# Designing an antibody Fv against a LuxR-related regulator

The target is a LuxR C-terminal-related transcriptional regulator from Actinomycetes, possibly just one domain of it. The site combines a helical surface with a C-terminal loop rich in charged residues.

Target sequence: MLDALLSNIRKPPSALLDNLSAQDLQLWTLLATGMETGDIAHRMLVSERTAKRMVAALLHKLGVSNRIAAAALAGRYRLLDDVAEPGRIS

Starting Fv: VH: EVKLEESGGGLVQPGGSMKLSCVASGFTLSRLRMNWVRQSPEKGLDWVAEIGPKSKNYVTHYAESVKGRFTISRDDSKNSVYLQMNNLRPEDTGIYYCTPGTPLLDYWGQGTLVTVSA VL: DVVMTQTPLSLPVSLGDQASISCRSSQSLLYSNGNNYLHWFLQKPGQSPKLLIYKASNRLSGVPERFSGSGSGTDFTLKISRVEAEDLGVYFCSQDLYVAITFGGGTKLEIK

Predicted complex (target, then binder):
């Protein structure tokens, strides 16, 4: 019971997930690994200006003001192990 | 520049041992589950092992074909993952890639070739 | 382990043709959150695999619209509406719903 409640507290709201595209999740994941905007642009095959616009749009969707806050939010929701891979069955 | 760089491959006789290394540049591995995946003409892409991040208590899993012979490990202070391979068999021949647990990160290095032949 | 079966193993085409590649899994890849944990990769000669389609139908940034993924559960399809020279190579499906990540045997898209 308590473990299930704690696990649910770490999950992002379903409304947030419904508003994020696969590209948004990819971008959020890249930010959470500490990747700089120039490298993000190269990885996603867009210009640096486009990458900056995508980051700004993602920050707005996440309700945070900067990339540090977005990375902290990714850590809070454990994006890199739980949210990005919620279906993992051992 | 962002990359994963595998190294340590080469030619080895059956029954031999080898240790592969993977180092990341331009991003941080410490929060990521990491995998070794190998590729050969006969078997295609073949998952070998995984190691979880600290938040998952570094849990490991192995393909049945390598269990007991291979050991995956990591050193987050060096942003690196390793594969110790013992009692190598010809069937272990292939290009070995280190890759994150989520396909969204889609990081694959160039791989390192392991050839097990008499 | 989940067995992933791709057909055909070789797919000769003329440029401009439509191509269709099938991937079938031995267990359902549809999870309770409504997502299918099936992904498509392209590997060009001398290169490592590159992700094209995430969770059955989602194109990644930079993937042309001529690529589309569909299907659910155990049956999945990758379609290329008008094959271009840059699309040639080997296509793999993979599943990561289950711990032992497994891959299809690959489909080689090549010129007739």
């Amino acid at each position: 019971m308590l473990d299930a409640l704690l696990s649910n507290i770490r999950k992002p709201p379903s409304a947030l997930l419904d508003n994020l595209s696969a590209q948004d999740l990819q971008l959020w994941t890249l930010l959470a690994t500490g990747m700089e905007t120039g490298d993000i642009a190269h990885r996603m095959l867009v210009s640096e200006r486009t990458a900056k616009r995508m980051v700004a749009a993602l920050l707005h969707k996440l309700g945070v003001s900067n990339r540090i806050a977005a990375a902290a939010l990714a850590g809070r929701y454990r994006l890199l192990d739980d949210v990005a891979e919620p279906g993992r069955i051992s | 520049e962002v990359k994963l760089e595998e190294s340590g491959g080469g030619l080895v006789q059956p029954g031999g041992s080898m240790k592969l290394s993977c180092v990341a540049s331009g991003f941080t591995l410490s929060r990521l589950r990491m995998n070794w995946v190998r590729q050969s003409p006969e078997k295609g892409l073949d998952w070998v092992a995984e190691i979880g991040p600290k938040s998952k208590n570094y849990v490991t899993h192995y393909a049945e074909s390598v269990k007991g012979r291979f050991t995956i490990s990591r050193d987050d202070s060096k942003n690196s993952v390793y594969l110790q391979m013992n009692n190598l068999r010809p069937e272990d021949t292939g290009i070995y890639y280190c890759t994150p647990g989520t396909p969204l990160l889609d990081y694959w290095g160039q791989g390192t070739l392991v050839t097990v032949s008499a | 382990d989940v067995v992933m079966t791709q057909t055909p193993l070789s797919l000769p085409v003329s440029l401009g043709d439509q191509a269709s590649i099938s991937c079938r899994s031995s267990q359902s890849l549809l999870y309770s959150n409504g997502n299918n944990y099936l992904h498509w990769f392209l590997q060009k000669p001398g290169q490592s695999p590159k992700l094209l389609i995430y969770k059955a139908s989602n194109r990644l940034s930079g993937v042309p619209e001529r690529f589309s993924g569909s299907g659910s559960g155990t049956d999945f399809t990758l379609k290329i509406s008008r094959v271009e020279a840059e699309d040639l190579g080997v296509y793999f499906c993979s599943q990561d719903l289950y711990v032992a990540i497994t891959f299809g045997g690959g489909t080689k898209l090549e010129i007739k």

All structures and binding outcomes here are computed predictions, not laboratory measurements. HC and LC mark the antibody's heavy and light chains, each numbered sequentially, and residues without a chain label belong to the target. Each design is compared with the parent sequence, the best one so far.

## Design 1

What do HC E50S and LC V99R do?

Prediction: Binding is about unchanged, so the parent sequence stays. HC serine gives up a salt bridge to target R88. LC arginine still lies against I89 but loses backbone hydrogen bonds to R88 and I89. The contacts do not explain why these losses are tolerated.

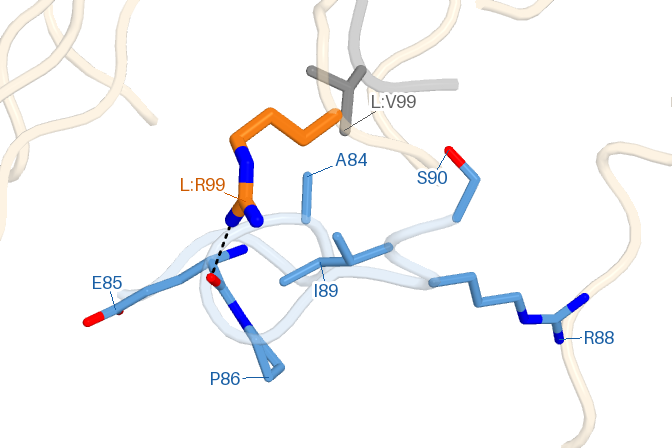
LC V99R near target R88, I89 and S90, with the old side chain gray, the new one orange and target residues blue. In every panel, a dashed line is a polar contact in that particular model; the text goes by what most predictions agree on, which may be fewer bonds.

## Design 2

How do HC T102N and HC D106G, both in CDR-H3, fare?

Prediction: Computed affinity holds level, and neither is kept. HC 102 trades a backbone hydrogen bond to E85 for contact with V83. Glycine loses both the salt bridge and the hydrogen bond to R43.

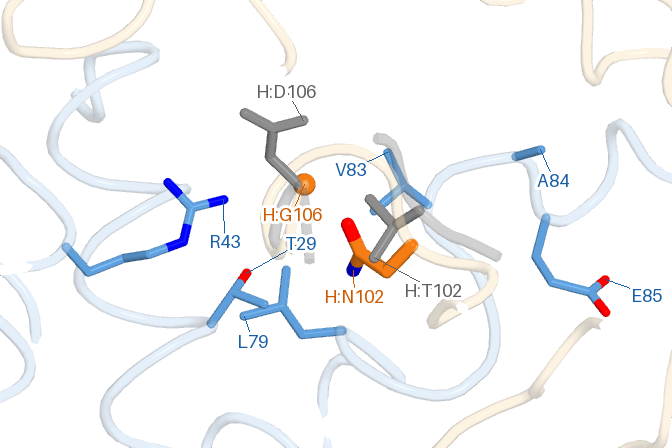
HC T102N and HC D106G with target R43, V83 and E85.

## Design 3

What follows from HC F27L, HC L105Y and LC L97S?

Prediction: A large predicted loss. In the parent sequence, both HC residues rest against T33, while LC L97 meets G87 and I89. The variant cannot be placed reliably on the target, so the cause is unclear.

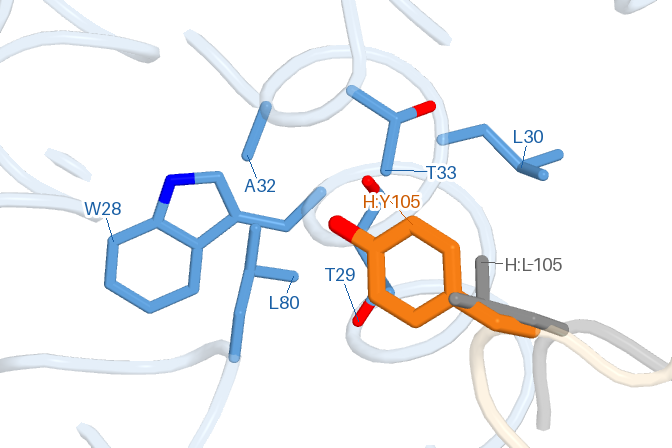
HC L105Y laid onto the parent's pose, beside target T29, L30 and T33.

## Design 4

What is the effect of HC L104W with LC S61V?

Prediction: The design underperforms in silico. Originally, the leucine fits against L25 and Q26, and the serine hydrogen-bonds to the M44 backbone. Tryptophan is bulkier and valine has no hydroxyl, but the modelled complex is too uncertain to confirm either explanation.

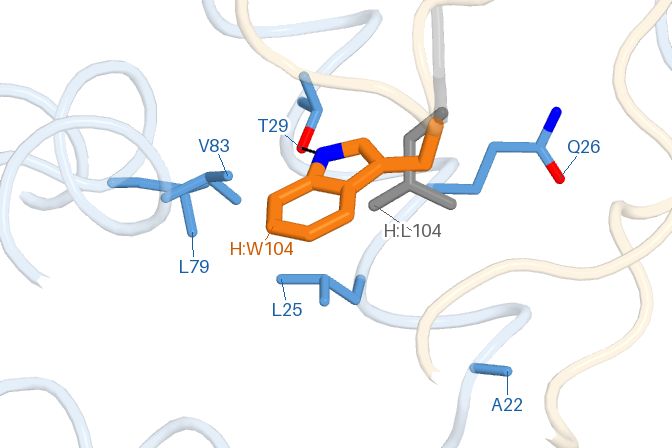
HC L104W with target L25, Q26 and T29.

## Design 5

How does binding respond to HC K56R and HC L105V?

Prediction: Predicted affinity increases, and both enter the parent sequence. In CDR-H2, arginine moves the salt bridge from D82 to D81 and leans on R78, while LC K55 picks up D82. In CDR-H3, the smaller valine retains only T33, and HC L104 takes over contact with T29. Either rearrangement could be responsible.

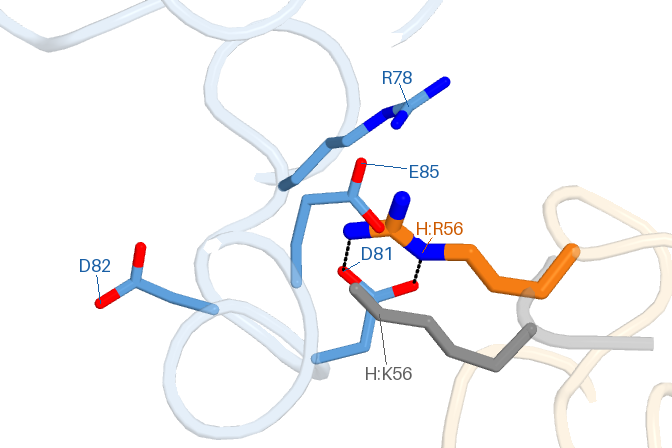
HC K56R with target R78, D81 and D82.

## Design 6

What happens when HC T102N is paired with LC D96L?

Prediction: The pair is predicted to boost binding and is carried forward. Where threonine only grazes the target, asparagine hydrogen-bonds to the backbone of L79 and L80. LC 96, in CDR-L3, stays peripheral, but its neighbours gain contacts with I89. The amide plausibly suits this stretch of backbone, though neither substitution is tested alone.

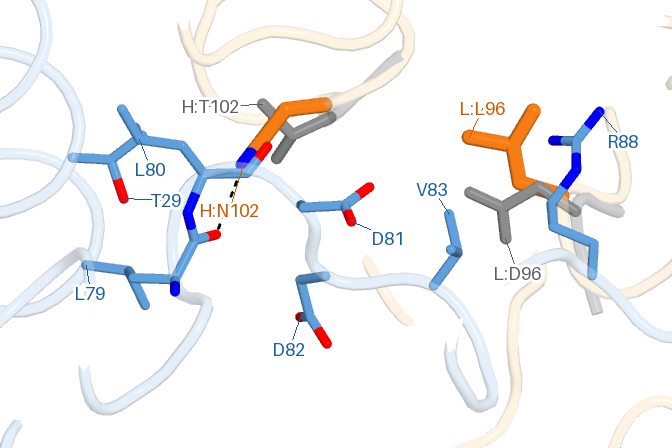
HC T102N and LC D96L with target L79, L80, V83 and R88.

## Design 7

What do LC Y37L and LC V99W change?

Prediction: The predicted effect is negative. LC 37, in CDR-L1, shifts from V83 to E85. Tryptophan only brushes I89, losing valine's backbone hydrogen bonds to R88 and I89, which may loosen the hold on the target's tail.

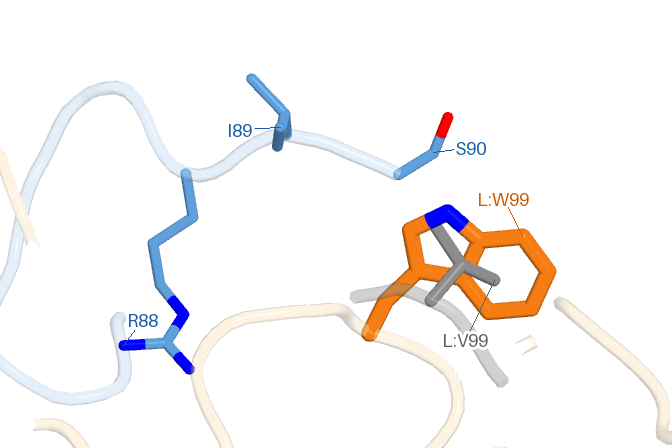
LC V99W with target R88, I89 and S90.

## Design 8

How do HC L29I, LC N35K and LC I101T perform?

Prediction: The design outperforms in silico and becomes the parent sequence. HC 29 has no lasting target contact before or after, the new lysine just reaches D18, and LC 101 remains at the edge of R88. Such faint contacts do not explain the gain.

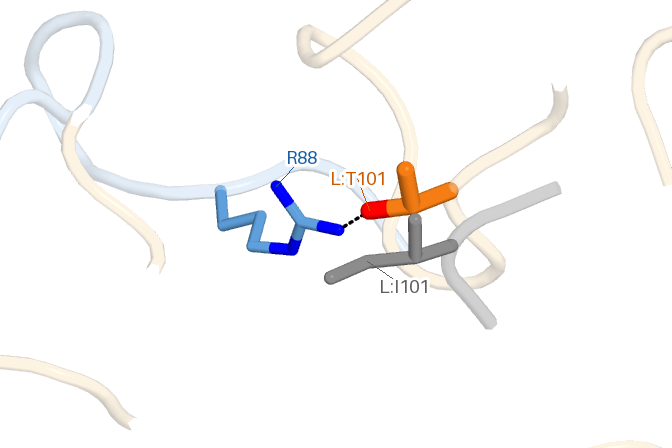
LC I101T beside target R88.

## Design 9

What comes of HC G26Y and LC S61F?

Prediction: Predicted affinity decreases. Tyrosine adds little contact in CDR-H1. In CDR-L2, phenylalanine spreads across Q23, M44, V46 and M54 but cannot make serine's hydrogen bond to the M44 backbone. That bond may matter more than the added packing.

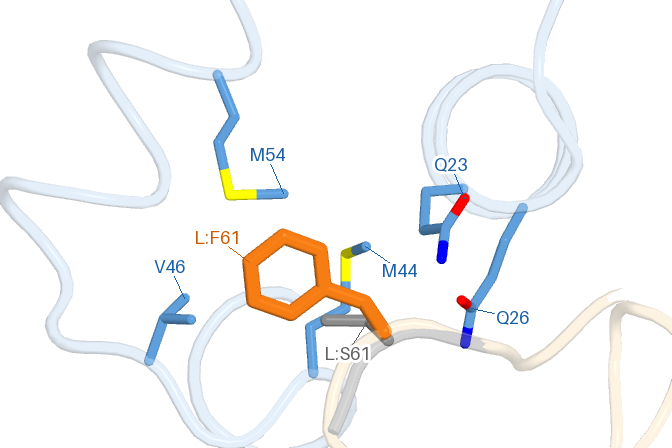
LC S61F with target Q23, M44, V46 and M54.

## Design 10

How do HC P103G and LC Y98S affect binding?

Prediction: They are predicted to diminish binding sharply. Serine loses tyrosine's packing against I89 and its backbone hydrogen bond to R88. Proline hardly meets the target, but replacing it with glycine could make CDR-H3 more flexible.

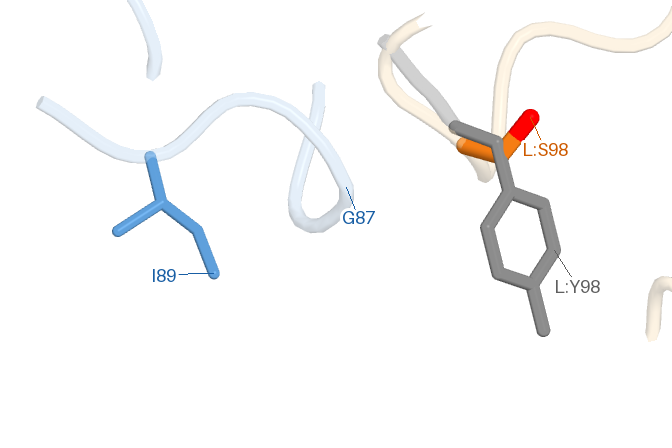
LC Y98S with target G87 and I89.

## Design 11

What about the neighbouring substitutions HC G101L and HC N102Q?

Prediction: The predicted effect is strongly negative. The longer glutamine keeps the hydrogen bond to L80 and reaches A84 but loses L79, and the salt bridge from HC D106 to R43 disappears. HC 101 stays off the target, so any harm from leucine is probably through loop shape.

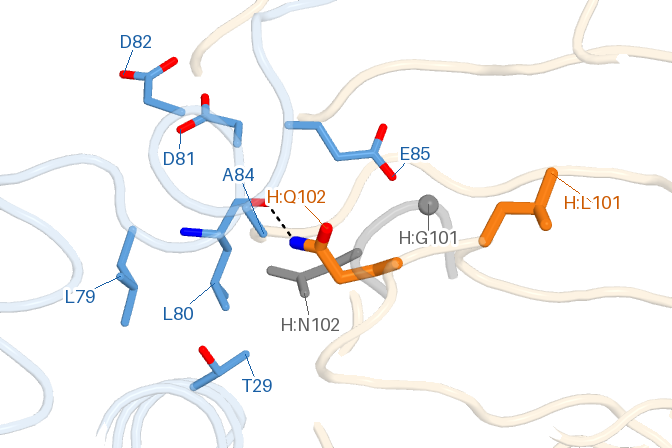
HC N102Q and HC G101L with target L79, L80 and A84.

## Design 12

What results from HC R33Q, HC L104H and LC S61I?

Prediction: A predicted loss. Glutamine removes a positive charge near R88, but the more polar histidine lets go of L25, and isoleucine lacks serine's bond to M44. The salt bridge to R43 also goes. These costs may outweigh any relief from repulsion.

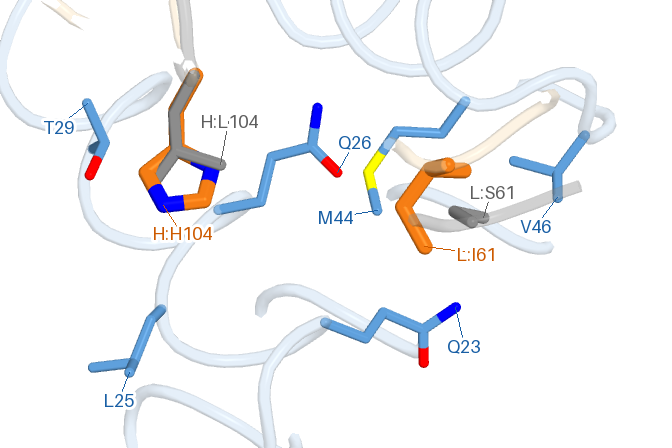
LC S61I and HC L104H with target L25, Q26, T29 and M44.

## Design 13

How does HC D106G combine with the reversion LC L96D?

Prediction: The combination underperforms in silico. Glycine removes the salt bridge to R43, while LC 96 bonds to R88 through its backbone either way. Since design 2 tolerates HC D106G in another background, losing the LC leucine may contribute.

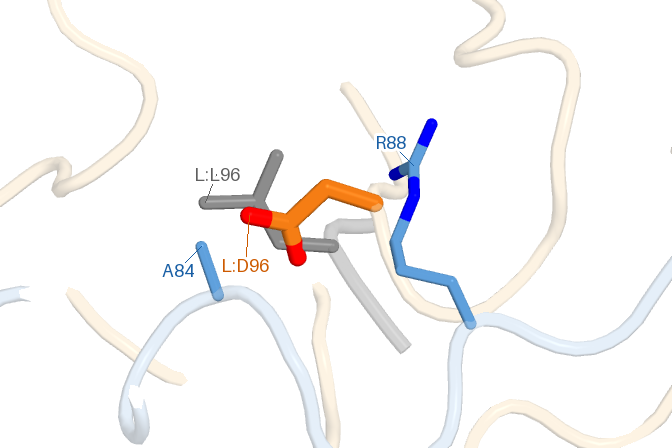
LC L96D with target A84 and R88.

## Design 14

What do HC L32D, HC L104F and LC Y98K do together?

Prediction: Predicted affinity decreases steeply. Charged side chains replace those covering hydrophobic L80 and I89, and both contacts fade, a plausible cost. Phenylalanine adds V83, but CDR-H3 loses its hydrogen bonds to L79 and L80 and its salt bridge to R43.

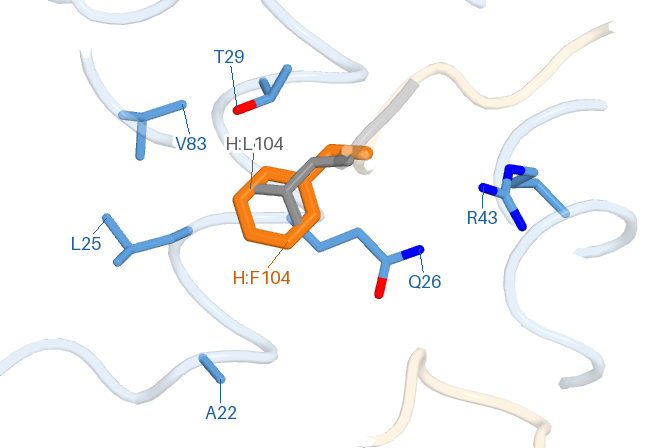
HC L104F with target L25, Q26, T29 and V83.

## Design 15

Where do LC K35N, LC R59M and LC V99Y lead?

Prediction: The predicted effect is neutral, and the parent sequence stands. A glancing contact with D18 and a backbone hydrogen bond to Q23 are lost. Tyrosine preserves valine's packing with R88 and backbone pairing with I89, so a large ring can fit here.

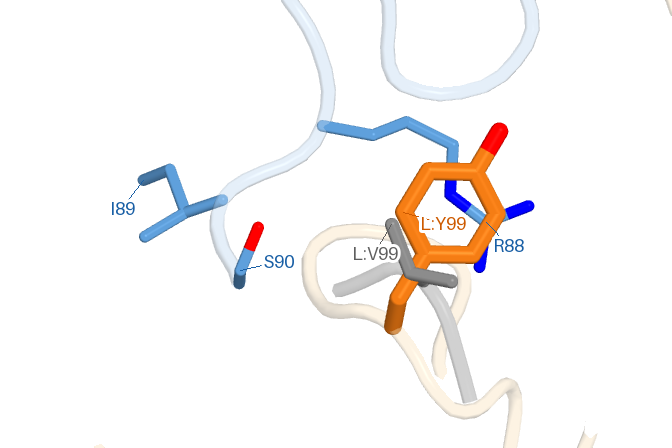
LC V99Y with target R88, I89 and S90.

## Design 16

What is the outcome of HC P53N with LC Y98I?

Prediction: Modelled binding is much the same, and neither is adopted. Asparagine adds a hydrogen bond from CDR-H2 to D81. Isoleucine loses the backbone bond to R88 but nestles against R88 and I89, suggesting that another hydrophobic residue can stand in for tyrosine.

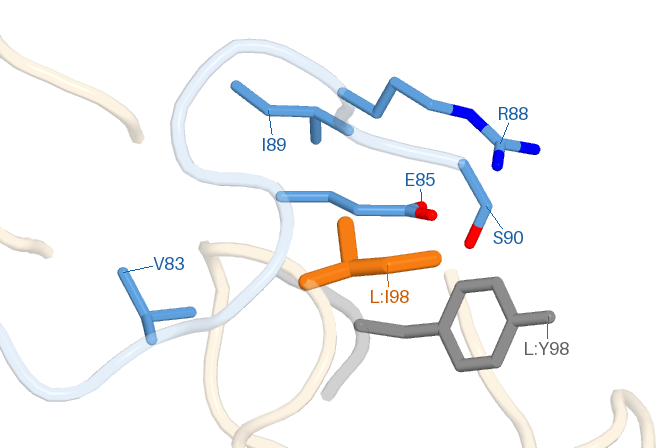
LC Y98I with target R88 and I89.

## Design 17

How do HC P103Y, LC S61R and LC Y98S fare?

Prediction: They are predicted to diminish binding. Arginine keeps a hydrogen bond to the M44 backbone, and tyrosine merely skims A84. Serine again gives up I89, and the salt bridge to R43 is lost. As in design 10, HC P103 and LC Y98 change together, so their effects cannot be separated.

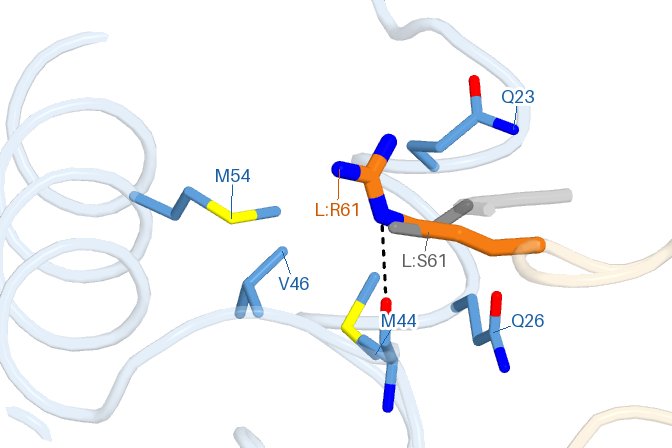
LC S61R with target Q23, Q26 and M44.

## The resulting Fv

Design 8 is the best overall, a large predicted gain over the start. It carries HC L29I, HC K56R, HC T102N, HC L105V, LC N35K, LC D96L and LC I101T.

Final Fv: VH: EVKLEESGGGLVQPGGSMKLSCVASGFTISRLRMNWVRQSPEKGLDWVAEIGPKSRNYVTHYAESVKGRFTISRDDSKNSVYLQMNNLRPEDTGIYYCTPGNPLVDYWGQGTLVTVSA VL: DVVMTQTPLSLPVSLGDQASISCRSSQSLLYSNGKNYLHWFLQKPGQSPKLLIYKASNRLSGVPERFSGSGSGTDFTLKISRVEAEDLGVYFCSQLLYVATTFGGGTKLEIK

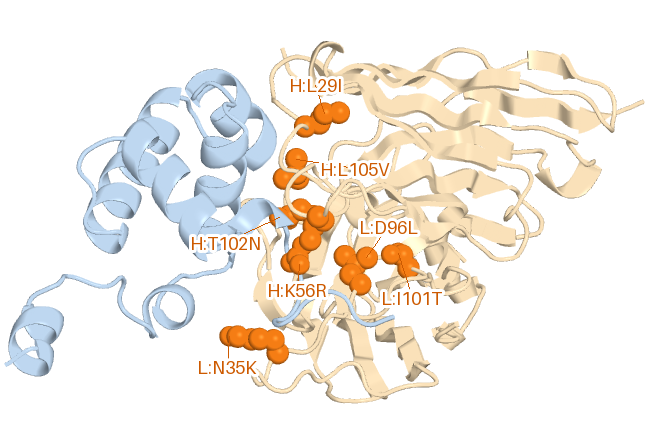
The final complex, with the target pale blue, the binder pale orange and side chains that differ from the start as orange spheres.

## What this target wants from a binder

Because the substitutions come in groups, preferences at single positions are inferences. On the helical surface, the predictions favor leucine at HC 104 against L25, Q26 and T29, aspartate at HC 106 facing R43, and a small hydrogen-bonding residue at LC 61 beside M44. Aromatic HC F27 and HC Y107 cover M35.

Toward the C-terminus, they favor a hydrophobic HC 32 on L80, asparagine at HC 102 for the L79 and L80 backbone, and arginine at HC 56 beside D81. CDR-L3 holds R88 and I89 through backbone hydrogen bonds and hydrophobic side chains, with tyrosine or isoleucine at LC 98.

The predictions argue against placing charges on L80 or I89, enlarging LC 61, putting aromatic rings at HC 104, and replacing HC G101 or HC P103, which may shape CDR-H3.